Q: What surface does the binder cover on this target, a DUF5666 domain-containing protein from a Deltaproteobacteria bacterium?

Target: MNLKRTIGTALLALTLVPAYVAAAEDMELKATVVSKGEKEIKVKTKDDEKTILVGSKTKGLENAKEGSKVTIKYTEKEGQLRATEINPR

Starting binder, a 65-residue minibinder: SKEEKVTERLTKIEQTAKAVGAGPAAVEEAKKTLIKIANDDNDDDADVAIEVGYIIGLKIILANA

In silico complex, binder last:
Amino acid sequence: MNLKRTIGTALLALTLVPAYVAAAEDMELKATVVSKGEKEIKVKTKDDEKTILVGSKTKGLENAKEGSKVTIKYTEKEGQLRATEINPR
Amino acid sequence: SKEEKVTERLTKIEQTAKAVGAGPAAVEEAKKTLIKIANDDNDDDADVAIEVGYIIGLKIILANA
């Protein structure tokens, strides 16, 4: 049984995988804008309808017009989707 | 087909307008809006665009009832 020696080696390998920069990467979706409010937009994708938070930090918010076809880059935090960038498509 | 789906939704806009008493100007605006939004060269999103255009078209009808 070599579990103790294997654990030591595995721990070193795990500790060398630090910053998960990929985990900070924006997710992306294609949608058509259903409505735009002051702090959120409602969009429809092929699968569902989503409410995505928007704000002064959202690049390209002017592209989010009712009926517009967009690609949305977003992050998820505490179950909330937040748009970082909205591009026409 | 995309054209058949658009025609179905245009018919439902007319039926809704008749049911709620929306006038011909509202019907024309709603139809033009649906067609504009559904008019998409990208087939991948045709169904989504048609449905969104329908939702917005219905909003126009109800706002003018």
């Amino acid at each position: 049984m070599n579990l103790k020696r294997t654990i030591g080696t595995a721990l070193l390998a795990l500790t060398l995988v630090p910053a998960y920069v990929a985990a900070a990467e924006d997710m992306e979706l294609k949608a058509t804008v259903v409505s735009k409010g002051e702090k959120e937009i409602k969009v429809k994708t092929k699968d569902d309808e989503k409410t995505i938070l928007v704000g002064s930090k959202t690049k390209g918010l002017e592209n989010a017009k009712e009926g517009s076809k967009v690609t949305i880059k977003y992050t998820e935090k505490e179950g909330q989707l937040r748009a970082t960038e909205i591009n026409p498509r | 087909s995309k054209e058949e789906k658009v025609t179905e939704r245009l018919t439902k806009i007319e039926q809704t307008a008749k049911a709620v008493g929306a006038g011909p100007a509202a019907v024309e605006e709603a139809k033009k809006t649906l067609i504009k939004i559904a008019n998409d060269d990208n087939d991948d999103d045709a169904d989504v665009a048609i449905e969104v255009g329908y939702i917005i078209g219905l909003k126009i009808i109800l706002a003018n009832a």

A: It covers a patch of strands and loops where charged side chains surround valine and threonine. All structures and effects described here are computed, with the interface assessed in predicted complexes rather than measured.

Q: With the best design so far as the baseline, would a binder mutant with Asp40 to Thr, Asp44 to Tyr, Asp45 to Gly and Ile56 to Tyr bind less well?

A: Yes, far less well by prediction, with no reliable placement. The three loop aspartates normally meet target Lys69, Lys46 and Arg89, while Ile56 in helix 3 rests against target Glu66. Removing three negative charges beside a basic patch is plausibly costly.

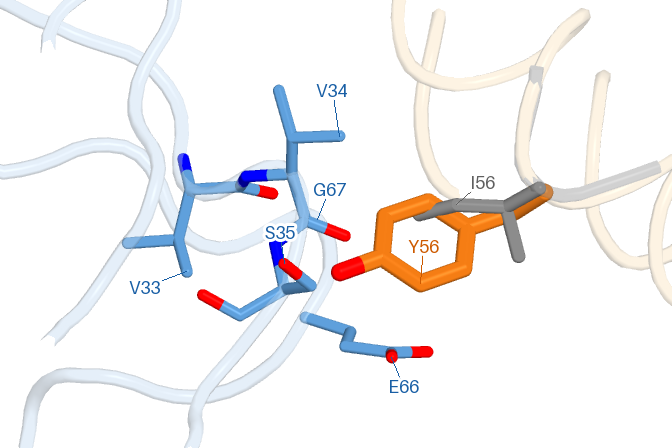
Ile56 to Tyr overlaid on the baseline pose near target Val34 and Glu66, with the old side chain gray, the new orange and target residues blue. Only one of the repeated predictions is pictured each time, with dashes for its possible hydrogen bonds; some don't hold up in repeat predictions, and the text doesn't count them.

Q: What do Glu51 to Lys and Val52 to Ile do to the interaction?

A: They loosen it greatly in the model, leaving the pose uncertain. Both baseline residues in helix 3 touch target Lys44, and Val52 also covers target Thr32 and Val34. Charge repulsion or crowding could be responsible.

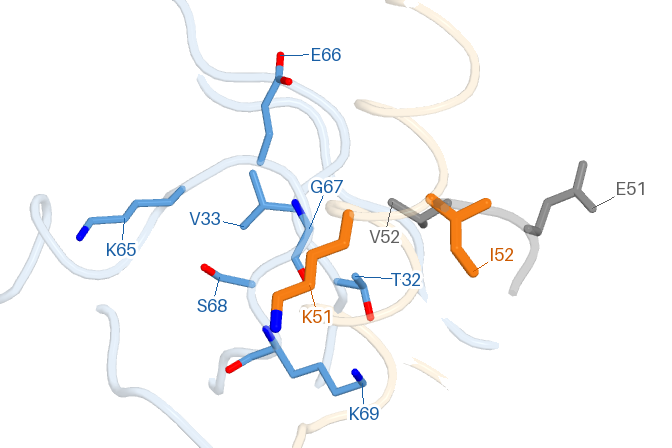
Val52 to Ile and Glu51 to Lys overlaid on the baseline pose near target Thr32 and Val33.

Q: Does the mutant with Ile37 to Val, Asp45 to Pro, Ala49 to Leu and Ile55 to Phe bind more tightly or more loosely?

A: Much more loosely, the prediction says, and it finds no dependable pose. Ile37 in helix 2, which lies against target Gly67, shrinks, while two lightly contacting helix 3 residues grow. Proline also cannot replace Asp45's salt bridge to target Arg89.

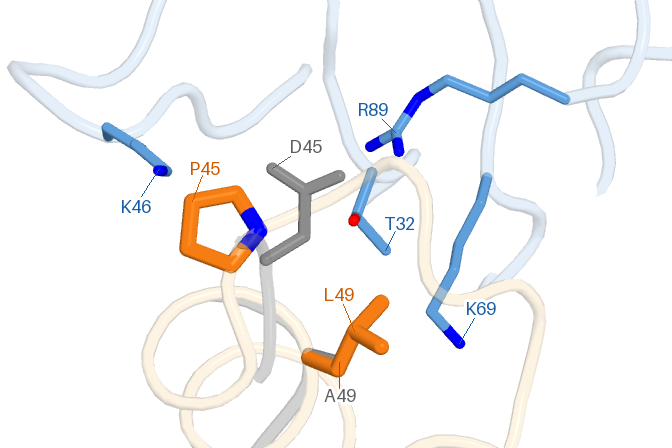
Asp45 to Pro and Ala49 to Leu overlaid on the baseline pose near target Thr32, Lys69 and Arg89.

Q: How do Asn39 to Gly, Asp44 to Glu, Asp45 to Glu and Ile55 to Met change affinity?

A: They probably leave predicted affinity about unchanged, so the baseline stays. Glu45 keeps the bridge to target Arg89 and reaches target Lys30, while Met55 grazes target Val34 and Glu49. Position 39 loses a faint contact, and position 44 its backbone hydrogen bond to target Lys46. Gains and losses may cancel.

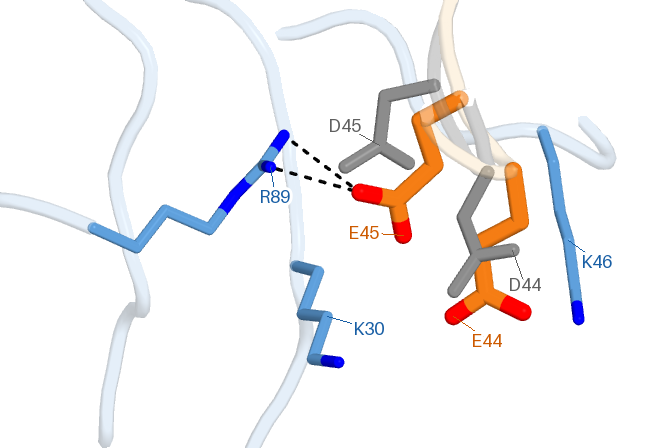
Asp45 to Glu and Asp44 to Glu beside target Lys30, Lys46 and Arg89.

Q: Is the mutant with Asp44 to Glu, Asp45 to Gly, Ile55 to Leu and Lys59 to Leu affinity-enhancing, affinity-reducing or neutral?

A: Strongly affinity-reducing in the prediction, with no trustworthy pose. Two salt bridges become impossible: Asp45 to target Arg89, and Lys59 in helix 3 to target Glu66. That seems likelier to matter than Glu44, which was tolerated earlier.

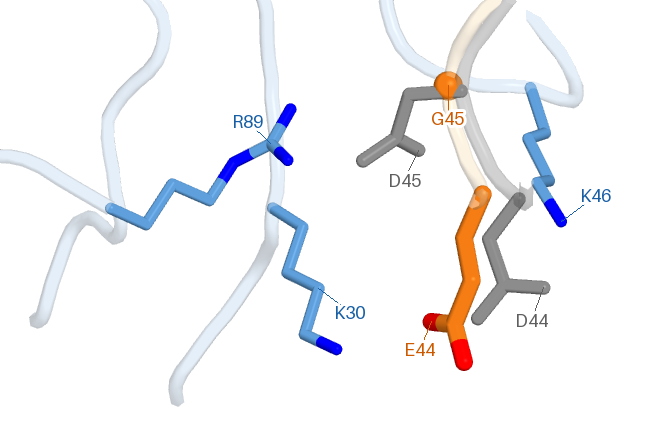
Asp44 to Glu and Asp45 to Gly overlaid on the baseline pose near target Lys46 and Arg89.

Q: With Ala49 to Asn and Ile55 to Met, is binding stronger or weaker?

A: Far weaker as modelled, and the placement is unresolved. Ala49 normally just brushes target Thr32 and Lys69, and Ile55 brushes target Val34. Since Met55 appeared in a neutral mutant, suspicion falls on asparagine, which tends to suit helices poorly.

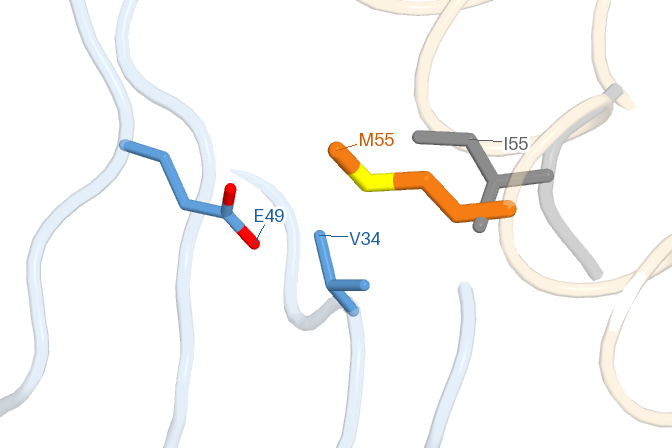
Ile55 to Met beside target Val34 and Glu49.

Q: Would Lys18 to Leu with Ile55 to Leu bind less well than the baseline?

A: Yes, it is predicted to bind less well. Position 18 in helix 1 stays off the target, Leu55 loses the light touch on target Val34, and binder Asp45 gains a bridge to target Lys69. These contacts do not clearly explain the decline.

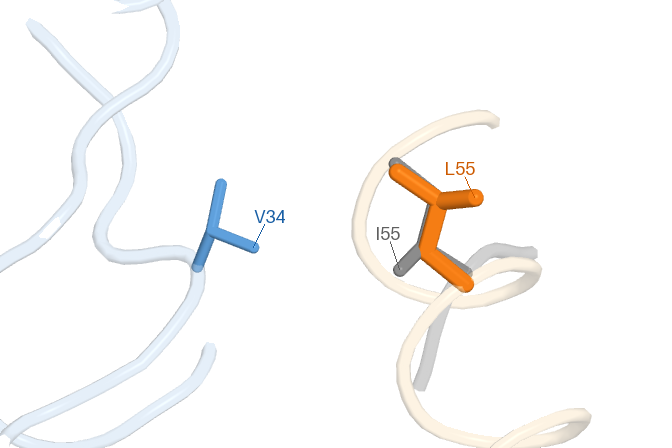
Ile55 to Leu beside target Val34.

Q: What do Asp40 to Asn and Ala49 to Gln do to the interaction?

A: They tighten the predicted interaction greatly, and this mutant becomes the baseline. Where alanine hardly reached, Gln49 hydrogen-bonds to target Thr32 and lies against both it and target Lys69. Asn40 gives up the bridge to that lysine, but binder Asp45 takes it over. Binder Val48 loses contact with target Thr45, and binder Glu51 eases off target Lys44. Glutamine's reach and polar tip plausibly drive the gain, though neither substitution appears alone.

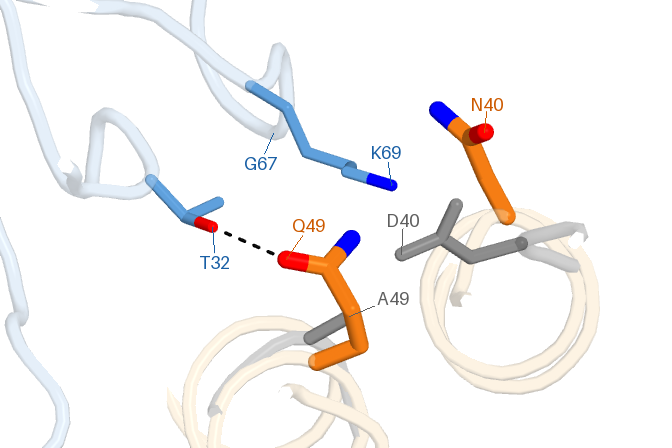
Ala49 to Gln and Asp40 to Asn beside target Thr32, Gly67 and Lys69.

Q: Do Val48 to His, Gln49 to Phe, Ile56 to Lys and Lys59 to Arg give tighter or looser binding?

A: Far looser predicted binding, without a credible pose. Phenylalanine cannot make Gln49's hydrogen bond to target Thr32, and histidine may fit poorly where Val48 meets target Lys44 and Lys46. Both residues facing target Glu66 change too, so the cause is unclear.

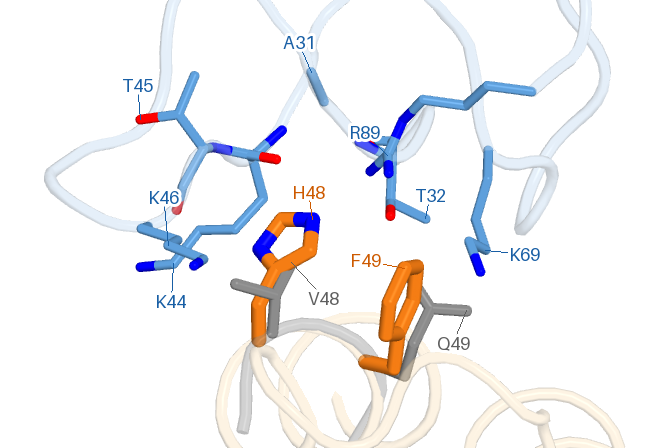
Gln49 to Phe and Val48 to His overlaid on the baseline pose near target Thr32, Lys44 and Lys46.

Q: How do Asn40 to Ala, Asp41 to Met, Glu51 to Ser and Lys59 to Arg change affinity?

A: They probably lower it sharply, according to the model. Arg59 still pairs with target Glu66, and Ser51 sits against target Lys44. However, loop positions 40 and 41 stop grazing target Lys69, and binder Asp44 loses its hydrogen bond to target Lys46. The loop may have shifted.

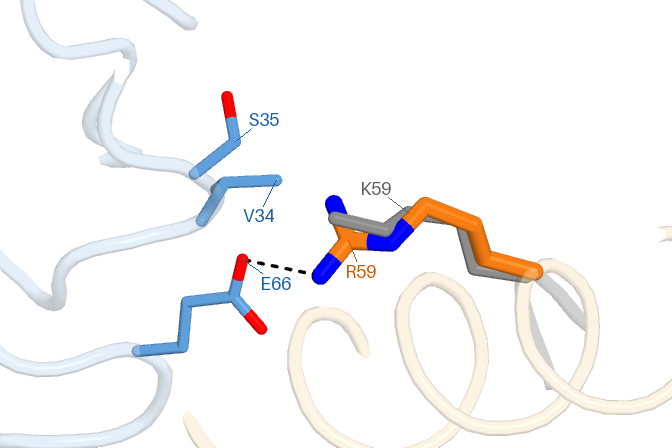
Lys59 to Arg beside target Val34, Ser35 and Glu66.

Q: How would you classify the mutant with Asp41 to Glu and Gln49 to Ala?

A: As strongly affinity-reducing, by computation. Ala49 loses the hydrogen bond to target Thr32 and the packing around it. Glu41 drops only a faint touch on target Lys69, against which binder Asp45 now packs. This supports glutamine's importance without isolating it.

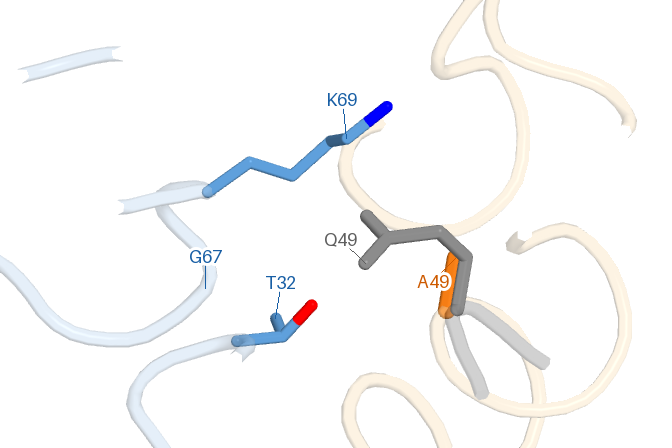
Gln49 to Ala beside target Thr32, Gly67 and Lys69.

Q: Stronger or weaker with Asp41 to Phe and Lys59 to Glu?

A: Much weaker in the prediction. Phe41 skims target Lys69 as aspartate did, but Glu59 puts a negative charge beside target Glu66. A salt bridge turned into repulsion is the likely explanation.

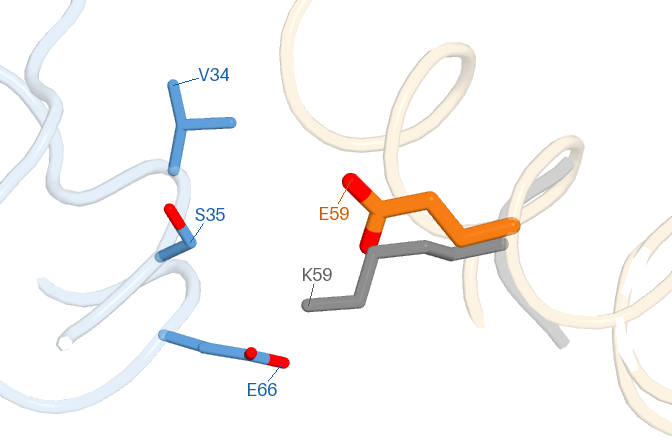
Lys59 to Glu beside target Val34, Ser35 and Glu66.

Q: Would Asp45 to Glu with Val48 to Leu bind less well?

A: Yes, the model has it binding far less well. Glu45 keeps the bridges to target Lys69 and Arg89 and adds contact with target Lys46. Leu48 trades that lysine for target Thr45, and binder Asp44 loses its hydrogen bond. Glu45 was tolerated on the earlier baseline, so leucine's bulk is the likelier problem.

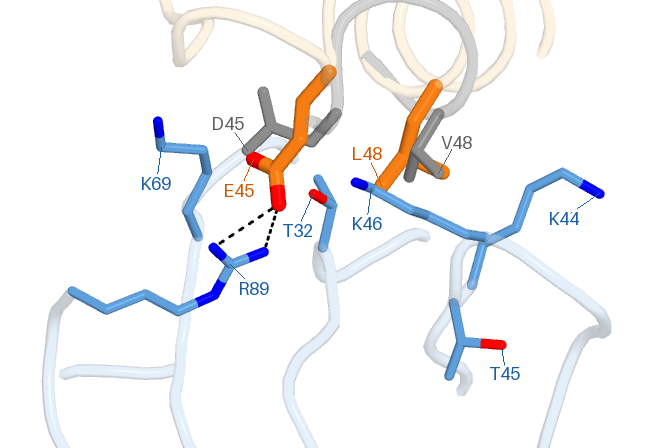
Val48 to Leu and Asp45 to Glu beside target Lys44, Lys46, Lys69 and Arg89.

Q: What do Ile37 to Val and Glu51 to Leu do to the interaction?

A: They loosen it markedly in the model. Val37 still rests on target Gly67, and Leu51 still brushes target Lys44, though without a complementary charge. Binder Asp44 again loses its hydrogen bond, but the contacts hardly account for so large a drop.

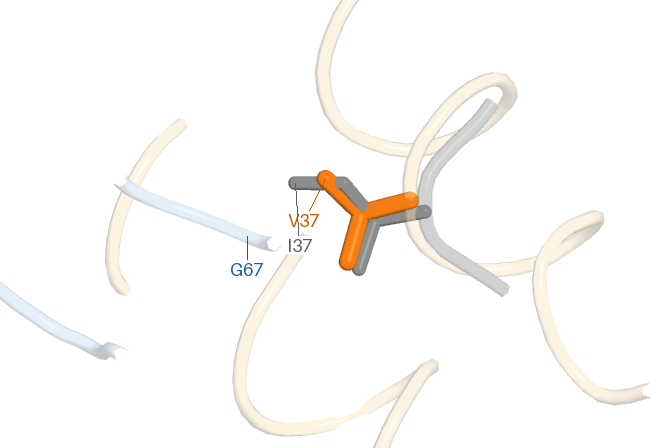
Ile37 to Val beside target Gly67.

Q: Is binding tighter or looser with Glu51 to Asp and Lys59 to Leu?

A: It is predicted to be far looser, with no settled pose. Position 51 keeps its charge but shortens near target Lys44. Leucine cannot form a salt bridge with target Glu66, which may be the larger loss.

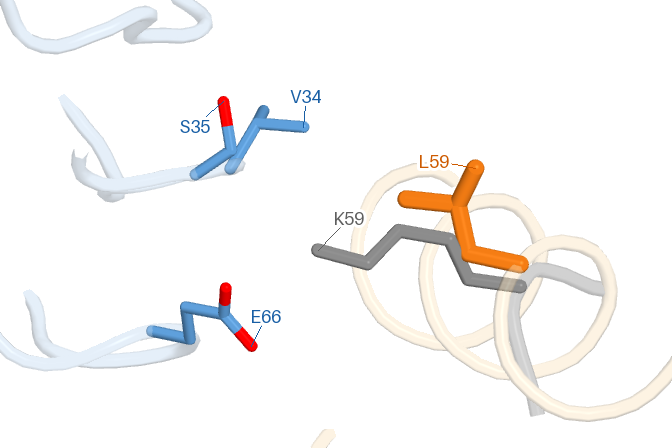
Lys59 to Leu beside target Val34, Ser35 and Glu66.

Q: How do Asp44 to Val, Val48 to Ile, Ile55 to Val and Ile56 to Val change affinity?

A: They probably lower computed affinity greatly, and the placement is doubtful. In this baseline Asp44 both hydrogen-bonds and salt-bridges to target Lys46. Valine removes that charge, while the other substitutions reshape the helix 3 face over target Lys44, Val34 and Glu66.

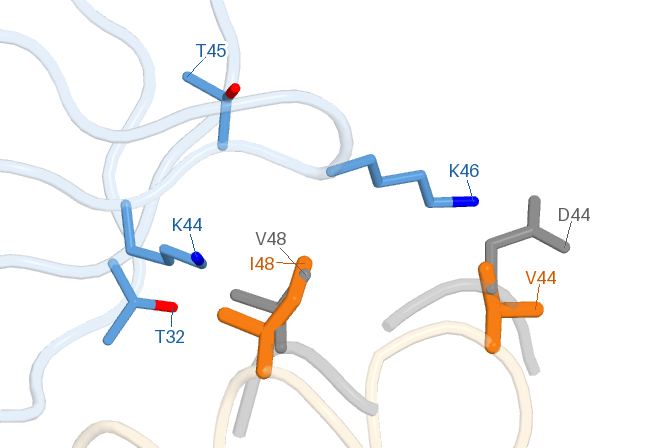
Val48 to Ile and Asp44 to Val overlaid on the baseline pose near target Lys44, Thr45 and Lys46.

Q: How would you classify Arg9 to Lys, Ala25 to Lys, Asp41 to Ala and Asn42 to Asp together?

A: As affinity-enhancing in the prediction, making this the new baseline. Lys9 and Lys25, in helices 1 and 2, make no lasting target contact, and Ala41 still only grazes target Lys69. Asp42 turns a faint touch on that lysine into a salt bridge. Moving the acid one position along the loop plausibly helps, though the substitutions are not separated.

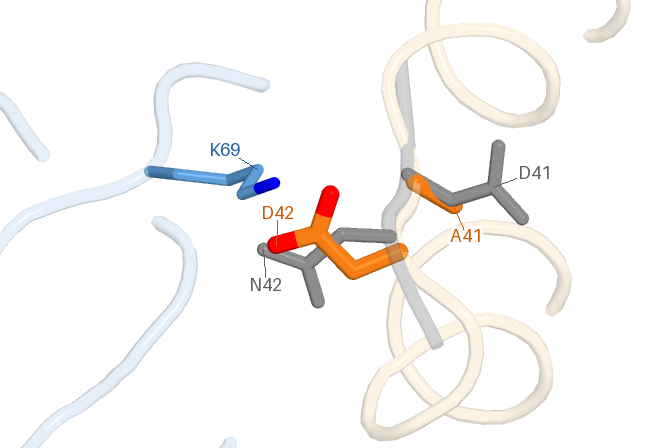
Asn42 to Asp and Asp41 to Ala beside target Lys69.

Q: Which design is best overall?

A: That mutant, which is predicted to bind far better than the start and has a confidently modelled interface. It carries Arg9 to Lys, Ala25 to Lys, Asp40 to Asn, Asp41 to Ala, Asn42 to Asp and Ala49 to Gln.

Final binder: SKEEKVTEKLTKIEQTAKAVGAGPKAVEEAKKTLIKIANNADDDDADVQIEVGYIIGLKIILANA

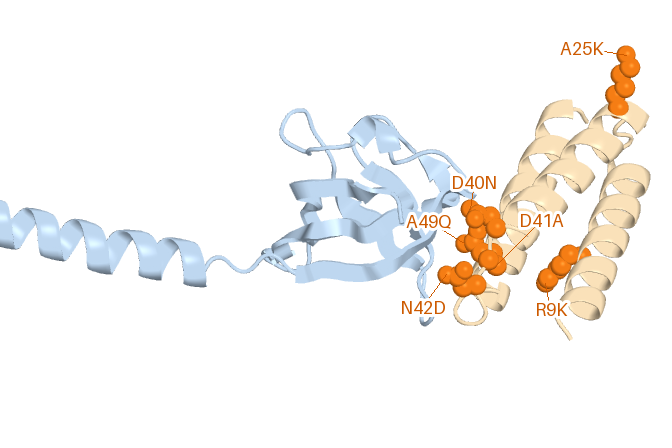
The whole final complex, with the target pale blue, the binder pale orange and side chains that differ from the start as orange spheres.

Q: What does this target want from a binder?

A: The predictions favor well-placed charges around a compact nonpolar center. Binder acids at 42 and 45 pair with target Lys69, the one at 45 also with target Arg89, and binder Lys59 pairs with target Glu66. Binder Gln49 supplies a long, polar side chain for target Thr32. Packing comes from binder Val48 on target Lys44 and Lys46, Val52 on target Thr32, Val34 and Lys44, Ile37 on target Gly67, and Ile56 on target Glu66.

The predictions disfavor losing the acid at 45, replacing Gln49 or Lys59, and enlarging Val48 or Val52. Because every mutant combines substitutions, these preferences for individual positions remain inferences.